The target is a FeoA family protein from an unclassified Clostridium.

Target sequence: MIPITFMEEGKRVKIKDIKIDDKFSKRINEMGISKGSLVEIIKNDGDYMILGVSGSRFAISKMMAQKILSE

Starting antibody Fv, numbered sequentially along each chain: VH: EVQLVESGGSVVQPGRALRLSCAASGITFSSRYMYWVRQAPGKGLEWLGVIRTRSGTTYYADSVKGRFTISRDNSKNTLYLQMNSLRIEDTAVYYCAKLIIDTSGDIEDRDVWGQGTTVTVSS VL: QSVLTQPRSVSGSPGQSVTISCTGTSSDVENFYFLSWYQQHPGKAPKFMIYDVSKRASGVPDRFSGSKSGNTASLIISGLQAEDEADYYCSSFLDPNTLVFGGGTQLTVL

The two are predicted to dock like this:
Amino acid sequence: MIPITFMEEGKRVKIKDIKIDDKFSKRINEMGISKGSLVEIIKNDGDYMILGVSGSRFAISKMMAQKILSE
Amino acid sequence: EVQLVESGGSVVQPGRALRLSCAASGITFSSRYMYWVRQAPGKGLEWLGVIRTRSGTTYYADSVKGRFTISRDNSKNTLYLQMNSLRIEDTAVYYCAKLIIDTSGDIEDRDVWGQGTTVTVSS
Amino acid sequence: QSVLTQPRSVSGSPGQSVTISCTGTSSDVENFYFLSWYQQHPGKAPKFMIYDVSKRASGVPDRFSGSKSGNTASLIISGLQAEDEADYYCSSFLDPNTLVFGGGTQLTVL
């Protein structure tokens, strides 16, 4: 399992795990991201990422993205 | 076969600038990341920085931040290291490298290192 | 913030096995991604040996293997030969923008 920070822009990835943190998990779940979610990497450059989830786009910090794992 | 060849190393005085080149050759060069690494005489390997080849975005080690700049020319398949305000402790063999970050299951990519180019900073 | 610690030196006799460790200063194993091992003979560029913890690079003999347990990666060299006398470096990515090297281990074959 690898953090989504390593994923190339334009890739669609299936989330395998999210490192447990009560505040972090709540924010990620509000974006519609959980184990098994399909997420598109819209932007991966600089200190943050933009993710596509079910037609919506969300910005997250690189620190948060490091806690979201895919295959 | 992907090959990397560094050039531009020389003897220079402190405070001067020098530009190193890293020419890539071979079939299909698909790495998202290219790295500069150096090794001072009798010392270990030290990562200097990275460029994201698609966007040109760069990140640097604290030891060289503000003095060194990585760039590339994708049409020439060439990576550059611009070194400004050189110091005696910058004396080293400088390598460029393509390192494996394979997230797509494309296992044909392997680490590739150049032979190195020597920079000597002395008065 | 150097995160990878290697022993300064190790030694072994021909035909024996040695293990070179590479230990993170953090206890979080998720901090080590795409861990690799390099062999370097004097005056030469580093040679790519092991990648992604345990996968051998093309042309590397079976007697070289890698493993990881917790925050410690290991390079295991069995059936030691004289030509294995070299410096060995581990490397790892903390994130795609940050590469770290261990300090290196000098292997002597006695």
């Amino acid at each position: 399992m690898i953090p989504i920070t390593f994923m190339e822009e334009g890739k669609r990835v299936k989330i395998k795990d999210i490192k447990i943190d009560d505040k972090f998990s709540k924010r990620i779940n509000e974006m519609g991201i959980s184990k098994g979610s399909l997420v598109e990497i819209i932007k991966n450059d600089g200190d943050y990422m933009i993710l596509g989830v079910s037609g919506s786009r969300f910005a997250i910090s690189k620190m948060m993205a490091q806690k979201i794992l895919s295959e | 076969e992907v090959q990397l060849v560094e050039s531009g190393g020389s003897v220079v005085q402190p405070g001067r600038a020098l530009r190193l080149s890293c020419a890539a050759s071979g079939i299909t060069f698909s790495s998202r990341y290219m790295y500069w690494v150096r090794q001072a005489p009798g010392k270990g390997l030290e990562w200097l920085g990275v460029i994201r080849t698609r966007s040109g975005t760069t990140y640097y080690a604290d030891s060289v931040k503000g003095r060194f700049t990585i760039s590339r020319d994708n049409s020439k398949n060439t990576l550059y290291l611009q070194m400004n305000s050189l110091r005696i402790e910058d004396t080293a063999v400088y390598y460029c490298a393509k390192l494996i970050i394979d997230t797509s299951g494309d296992i044909e990519d392997r680490d590739v290192w150049g032979q190195g180019t020597t920079v000597t900073v002395s008065s | 913030q150097s995160v990878l610690t290697q022993p300064r030196s190790v030694s072994g006799s021909p035909g024996q096995s040695v293990t070179i460790s590479c230990t993170g200063t953090s206890s979080d194993v998720e901090n080590f991604y795409f861990l690799s091992w390099y062999q370097q003979h004097p005056g030469k560029a580093p040679k790519f040996m092991i990648y992604d913890v345990s996968k051998r690079a093309s042309g590397v003999p079976d007697r070289f293997s890698g493993s990881k347990s917790g925050n410690t990666a290991s390079l295991i060299i069995s059936g030691l030969q004289a030509e294995d006398e070299a410096d060995y470096y581990c490397s790892s990515f903390l994130d795609p923008n940050t590469l770290v090297f261990g300090g290196g281990t000098q292997l002597t074959v006695l």

All structures and effects described here are computational predictions, not measurements.

## Variant 1

The change is heavy Arg52→Asn in CDR-H2, where the arginine hydrogen-bonds to the backbone of target Asn44 and lies near the like-charged Lys62. The variant ranks about level with the starting design, which remains the baseline. Asn52 only grazes target Asp45, while light Asp95 gains a salt bridge to Lys62. Relief of charge repulsion may offset the lost hydrogen bond.

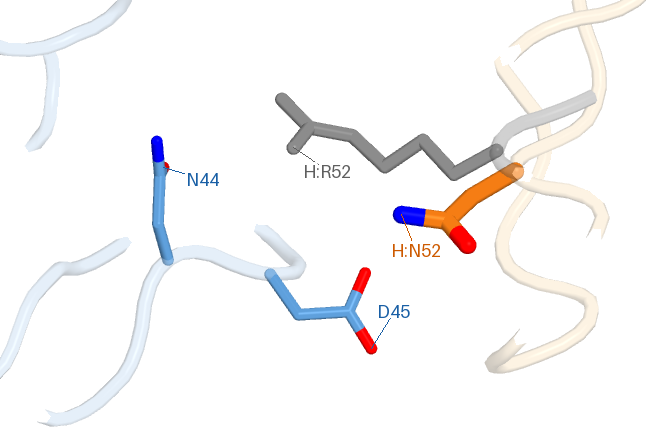
Heavy Arg52→Asn near target Asn44 and Asp45, with the old side chain gray, the new one orange and target residues blue. These views use one predicted model apiece and draw its polar contacts as dashes; only those that persist from model to model count as bonds in the text.

## Variant 2

Heavy Ser104→Asp in CDR-H3 accompanies light Asp95→Thr and Pro96→Val in CDR-L3. Ser104 grazes target Lys11, Asp95 brushes Phe6 and Gln66, and Pro96 packs against Thr5 and Phe6. The combination ranks far worse. No reliable binding arrangement is predicted, so the cause cannot be traced.

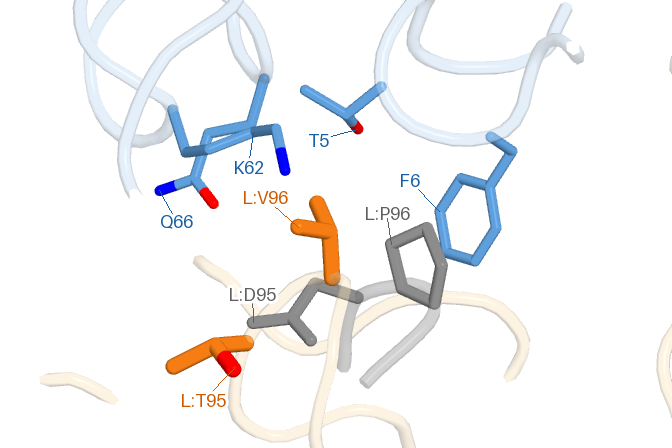
Light Pro96→Val and Asp95→Thr with target Thr5, Phe6, Lys62 and Gln66.

## Variant 3

Heavy Ser55→Tyr replaces a CDR-H2 serine that hydrogen-bonds to target Asp45. This change is expected to help greatly, and the variant becomes the baseline. Tyr55 hydrogen-bonds to target Glu9 and lies against Glu9, Lys43 and Asp45. Its ring probably covers surface that serine cannot reach. Elsewhere, light Asp95 pairs with target Lys62, and heavy Arg32 loses contacts with Phe6 and Glu8.

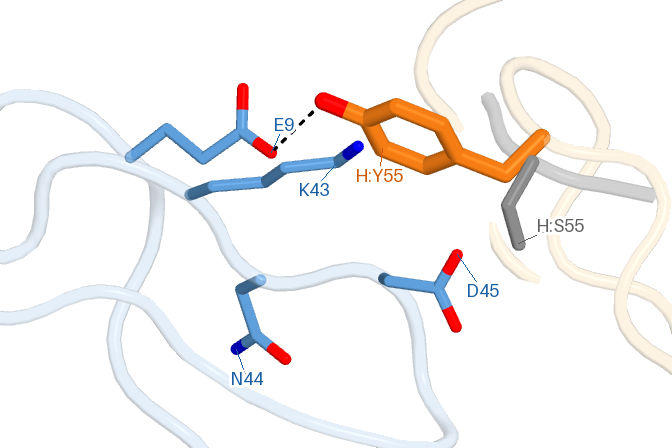
Heavy Ser55→Tyr with target Glu9, Lys43 and Asp45, the old binder overlaid on the new pose.

## Variant 4

Heavy Tyr55→Leu is combined with light Tyr33→Phe and Phe34→Leu in CDR-L1. Tyr55 spans target Glu9, Lys43 and Asp45, Tyr33 contacts Pro3 and Phe6, and Phe34 contacts Ile2 and Phe6. Against the baseline, the variant ranks much worse. The binder shifts, Leu55 scarcely reaches Glu9, and Leu34 loses Phe6, although Phe33 adds Gln66. Replacing two rings with leucines plausibly weakens the packing, but the effects are not separated.

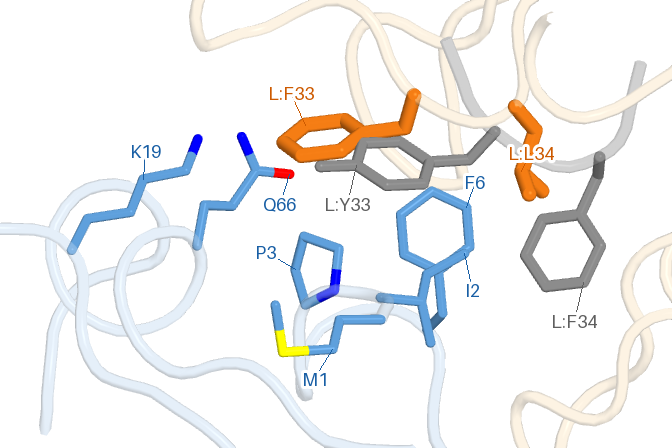
Light Tyr33→Phe and Phe34→Leu with target Ile2, Pro3, Phe6 and Gln66.

## Variant 5

The changes are heavy Thr57→Asn, light Tyr33→Leu and light Phe93→Leu. Thr57 hydrogen-bonds to target Asp45 and rests on Gly46, while both aromatic residues contact Phe6. Together they are expected to hurt badly. The binder moves, Asn57 finds no stable partner, and heavy Arg54 and Tyr55 lose their polar bonds to target Glu9. Both leucines still reach Phe6, so contact there does not appear sufficient to hold the pose.

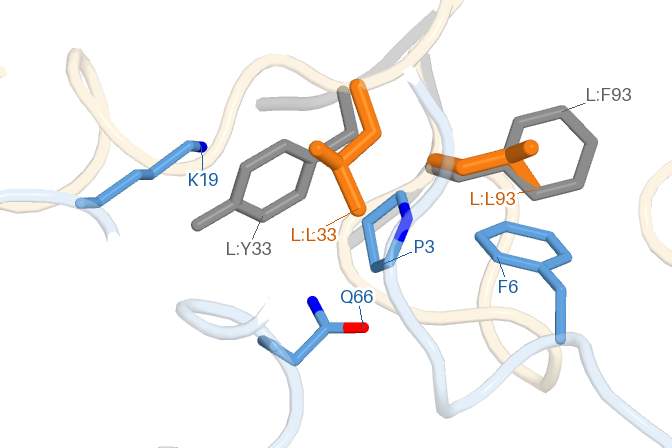
Light Tyr33→Leu and Phe93→Leu with target Pro3, Phe6 and Gln66, the old binder overlaid on the new pose.

## Variant 6

Heavy Tyr33→Arg in CDR-H1 joins heavy Arg52→Asn and light Asn97→Glu. Tyr33 grazes target Asn44 and Gly46, while Arg52 and Asn97 hydrogen-bond to the backbones of Asn44 and Gly46, respectively. The variant ranks better, and all three changes enter the baseline. Glu97 joins light Asp95 in a salt bridge to target Lys62, whereas Arg33 and Asn52 make only slight contact. Better charge matching around Lys62 is a plausible reason, though no single change can be credited.

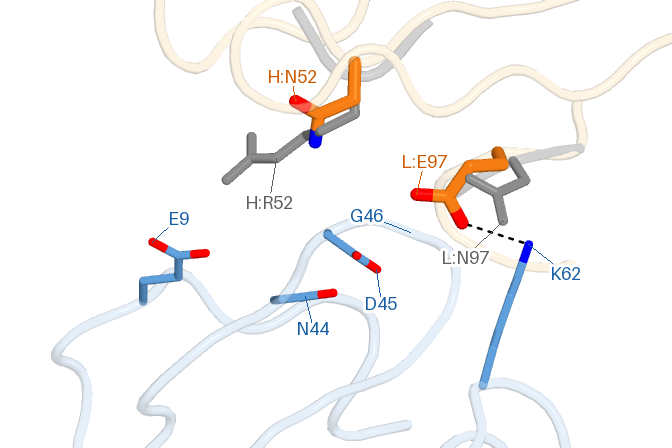
Heavy Arg52→Asn and light Asn97→Glu with target Asn44, Asp45, Gly46 and Lys62.

## Variant 7

Heavy Tyr55→Ser restores the original residue in place of the ring spanning target Glu9, Lys43 and Asp45. The reversal ranks far worse. Ser55 makes no lasting contact, and heavy Thr103 loses target Phe6 and Met7, suggesting that the tyrosine also steadies the wider interface.

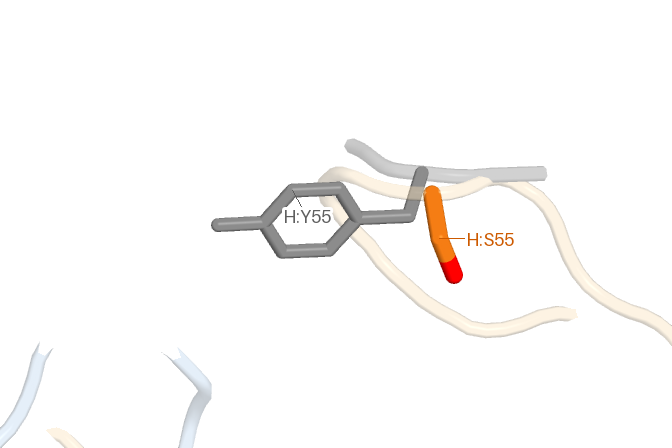
Heavy Tyr55→Ser, with the old binder overlaid on the new pose and no target residue near enough to draw.

## Variant 8

Light Tyr33→Phe removes the hydroxyl from a ring lying against target Ile2, Pro3 and Phe6. Little difference is expected, and the baseline keeps tyrosine. Phe33 retains Pro3 and Phe6, so the hydroxyl appears dispensable.

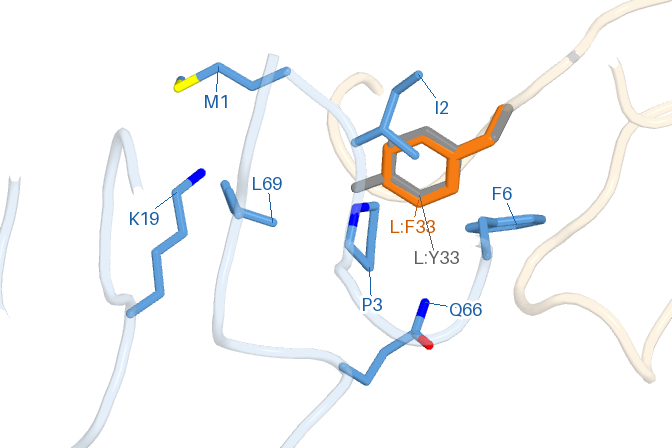
Light Tyr33→Phe with target Ile2, Pro3 and Phe6.

## Variant 9

This variant combines light Asp28→Leu, Tyr33→Lys and Glu97→Arg. Asp28 has no consistent target contact, Tyr33 covers target Ile2, Pro3 and Phe6, and Glu97 pairs with Lys62. The set is expected to hurt severely. The prediction yields no dependable pose. Placing one positive charge on a hydrophobic patch and another beside Lys62 could explain this, but neither is tested alone.

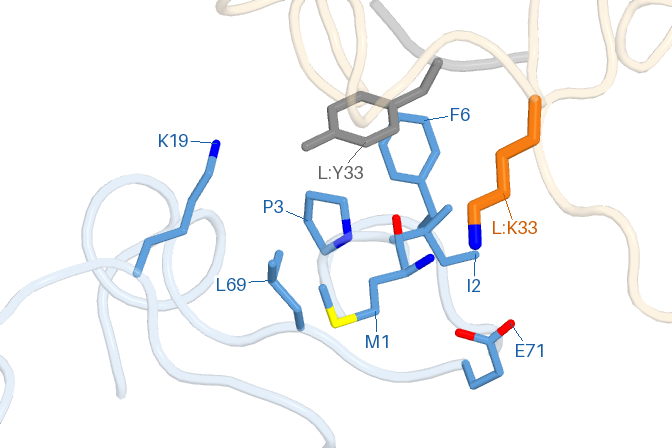
Light Tyr33→Lys with target Ile2, Pro3 and Phe6, the variant overlaid on the baseline pose.

## Variant 10

Light Pro96→Ile replaces the proline seated against target Thr5 and Phe6. It ranks far below the baseline. Ile96 keeps only Phe6, and light Leu94 loses its backbone hydrogen bond to target Gln66. Proline's rigidity probably holds CDR-L3 in a shape that supports these contacts.

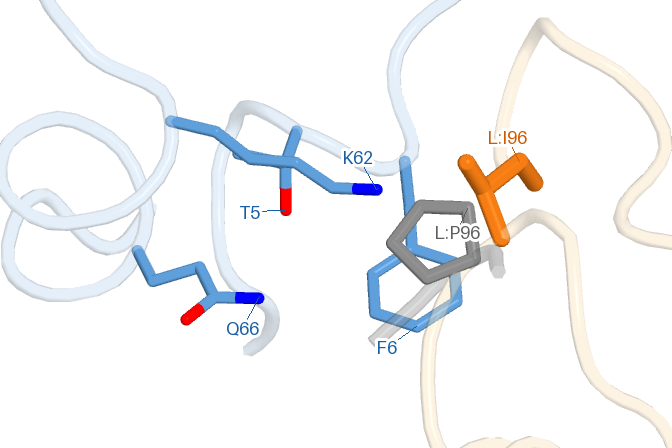
Light Pro96→Ile with target Thr5, Phe6 and Gln66.

## Variant 11

Light Glu97→Trp exchanges a salt-bridge partner of target Lys62 for a large neutral ring. The change is expected to hurt considerably. Trp97 lies against target Thr5, Gly46 and Lys62, but the salt bridge disappears, as does the bond from light Leu94 to Gln66. The added packing seems unable to make up for the lost charge and disturbed loop.

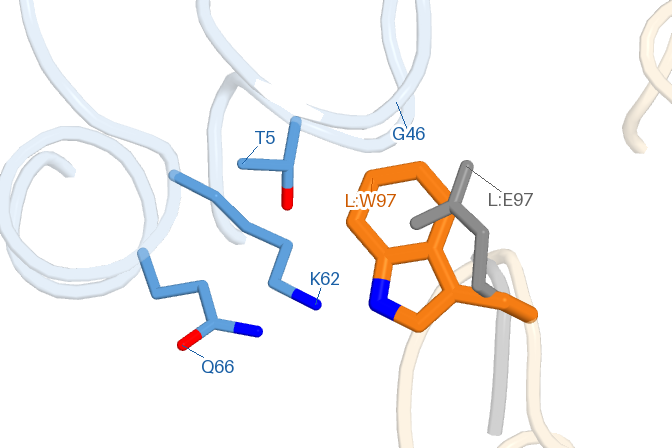
Light Glu97→Trp with target Thr5, Gly46, Lys62 and Gln66.

## Variant 12

Heavy Thr103→Val alters a CDR-H3 residue touching target Ile2, Phe6 and Met7. The ranking is essentially unchanged, and threonine stays. Valine has a similar branched shape and keeps the same partners, so shape probably matters more here than the hydroxyl.

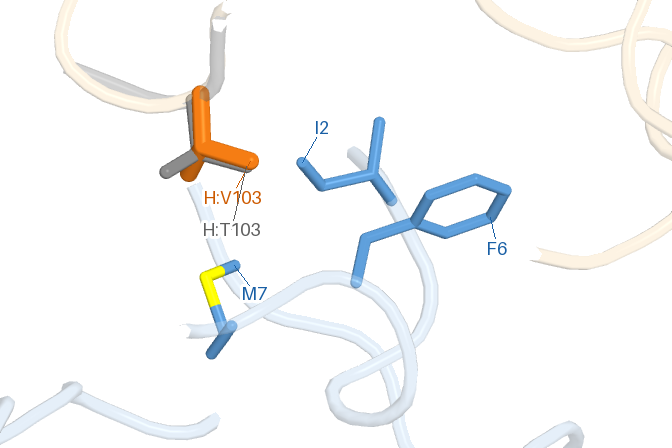
Heavy Thr103→Val with target Ile2, Phe6 and Met7.

## Variant 13

Heavy Tyr59→Gln replaces a ring that rests on target Gly46 and hydrogen-bonds to its backbone. The change is expected neither to help nor to hurt, and is not kept. Gln59 bonds to target Lys62 instead, while light Glu97 settles against Gly46, apparently an even exchange.

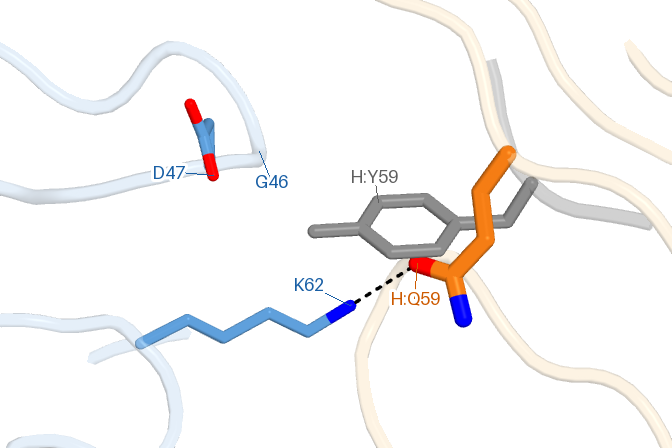
Heavy Tyr59→Gln with target Gly46, Asp47 and Lys62.

## Variant 14

Light Asn31→Glu puts a negative charge on a CDR-L1 residue that only brushes target Lys19. The variant ranks alongside the baseline, which is retained. Glu31 forms a salt bridge with Lys19, but a pair at the interface edge may gain little over interacting with water.

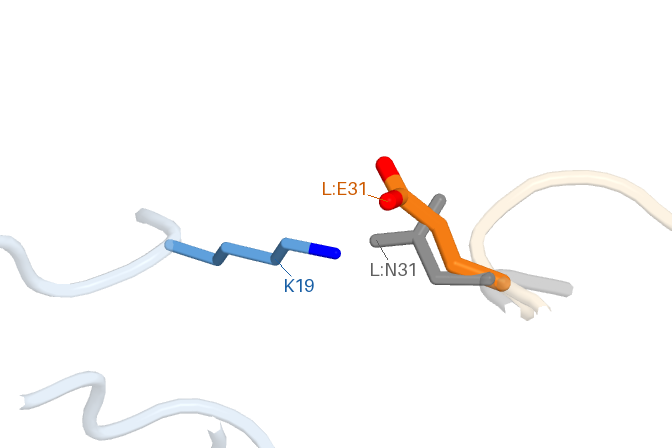
Light Asn31→Glu with target Lys19.

## Variant 15

Heavy Tyr55→Asn accompanies light Phe34→Ile and Pro96→Asp. Tyr55 spans target Glu9, Lys43 and Asp45, Phe34 contacts Ile2 and Phe6, and Pro96 contacts Thr5 and Phe6. The result ranks far worse. Both light residues keep their partners and Asp96 adds a salt bridge to target Lys62, but Asn55 makes only a hydrogen bond to Asp45. Losing Tyr55 and Pro96 is the likely cost, since replacing either alone also ranks much worse.

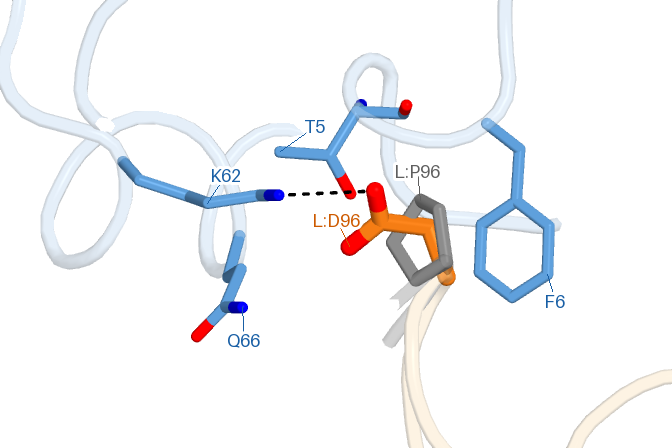
Light Pro96→Asp with target Thr5, Phe6 and Lys62.

## Variant 16

Heavy Arg33→Phe replaces a residue in slight contact with target Thr5 and Asn44. The change is expected to hurt greatly. Phe33 has no steady partner, heavy Thr57 loses target Gly46, and light Leu94 loses Gln66, although light Asp95 now bonds to it. Arginine's own sparse contacts do not explain so large an effect.

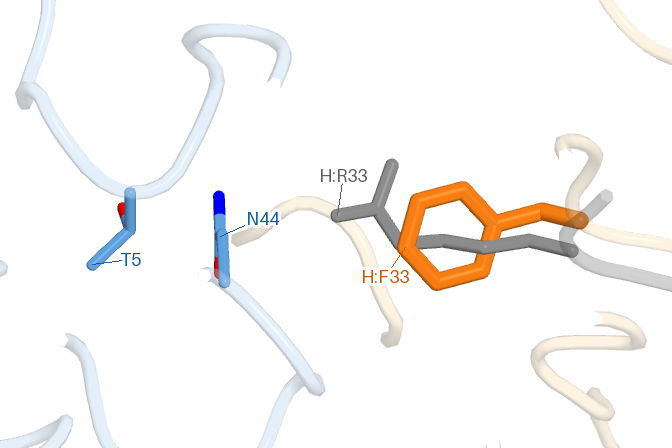
Heavy Arg33→Phe with target Thr5 and Asn44.

## Variant 17

Heavy Asn52→Ile, Tyr55→Ala and Thr57→Gln all lie in CDR-H2. Asn52 grazes target Asn44 and Asp45, Tyr55 spans Glu9, Lys43 and Asp45, and Thr57 contacts the Asp45 backbone and Gly46. The variant ranks far worse. Ile52 packs against Asp45 and Gln57 bonds to target Asp47, but Ala55 hardly reaches the target, and heavy Thr103 loses Ile2 and Phe6. Removal of the tyrosine is again a likely contributor.

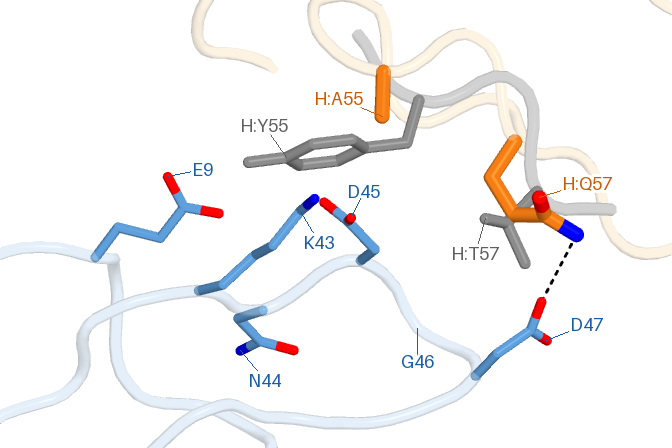
Heavy Tyr55→Ala and Thr57→Gln with target Glu9, Lys43, Asp45 and Asp47.

## What the predictions favor

The best design is variant 6, carrying heavy Tyr33→Arg, Arg52→Asn and Ser55→Tyr with light Asn97→Glu. It ranks far better than the start, and its interface is predicted with confidence.

Final sequence: VH: EVQLVESGGSVVQPGRALRLSCAASGITFSSRRMYWVRQAPGKGLEWLGVINTRYGTTYYADSVKGRFTISRDNSKNTLYLQMNSLRIEDTAVYYCAKLIIDTSGDIEDRDVWGQGTTVTVSS VL: QSVLTQPRSVSGSPGQSVTISCTGTSSDVENFYFLSWYQQHPGKAPKFMIYDVSKRASGVPDRFSGSKSGNTASLIISGLQAEDEADYYCSSFLDPETLVFGGGTQLTVL

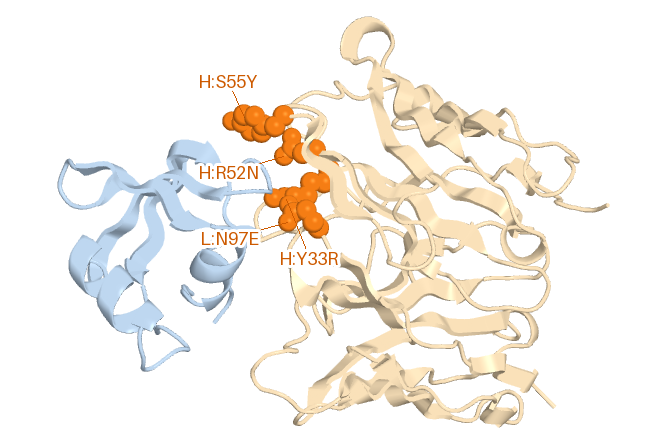
The final complex, with the target pale blue, the binder pale orange and side chains that differ from the start as orange spheres.

Around target Phe6 and neighboring Ile2, Pro3, Thr5 and Met7, the predictions favor close, largely hydrophobic packing. Light Tyr33, Phe34, Phe93 and Pro96 supply it, together with heavy Ile101 and Thr103. Phenylalanine serves equally at light 33 and valine at heavy 103, but light 96 favors proline, probably for loop shape.

Across target Glu9, Lys43 and Asp45, the clearest preference is for tyrosine at heavy 55, offering both a broad ring and a hydrogen bond. Beside it, heavy Arg54 pairs with Glu9, and heavy Thr57 and Tyr59 bond to the Asp45 and Gly46 backbone, with glutamine tolerated at heavy 59. Target Lys62 favors acidic partners, here light Asp95 and Glu97.

The predictions argue against shrinking heavy Tyr55, replacing light Pro96, putting tryptophan at light 97 or putting phenylalanine at heavy 33. Positive charge facing target Lys62 or the Phe6 patch is also suspect, on weaker evidence, and an extra salt bridge to target Lys19 brings no expected gain.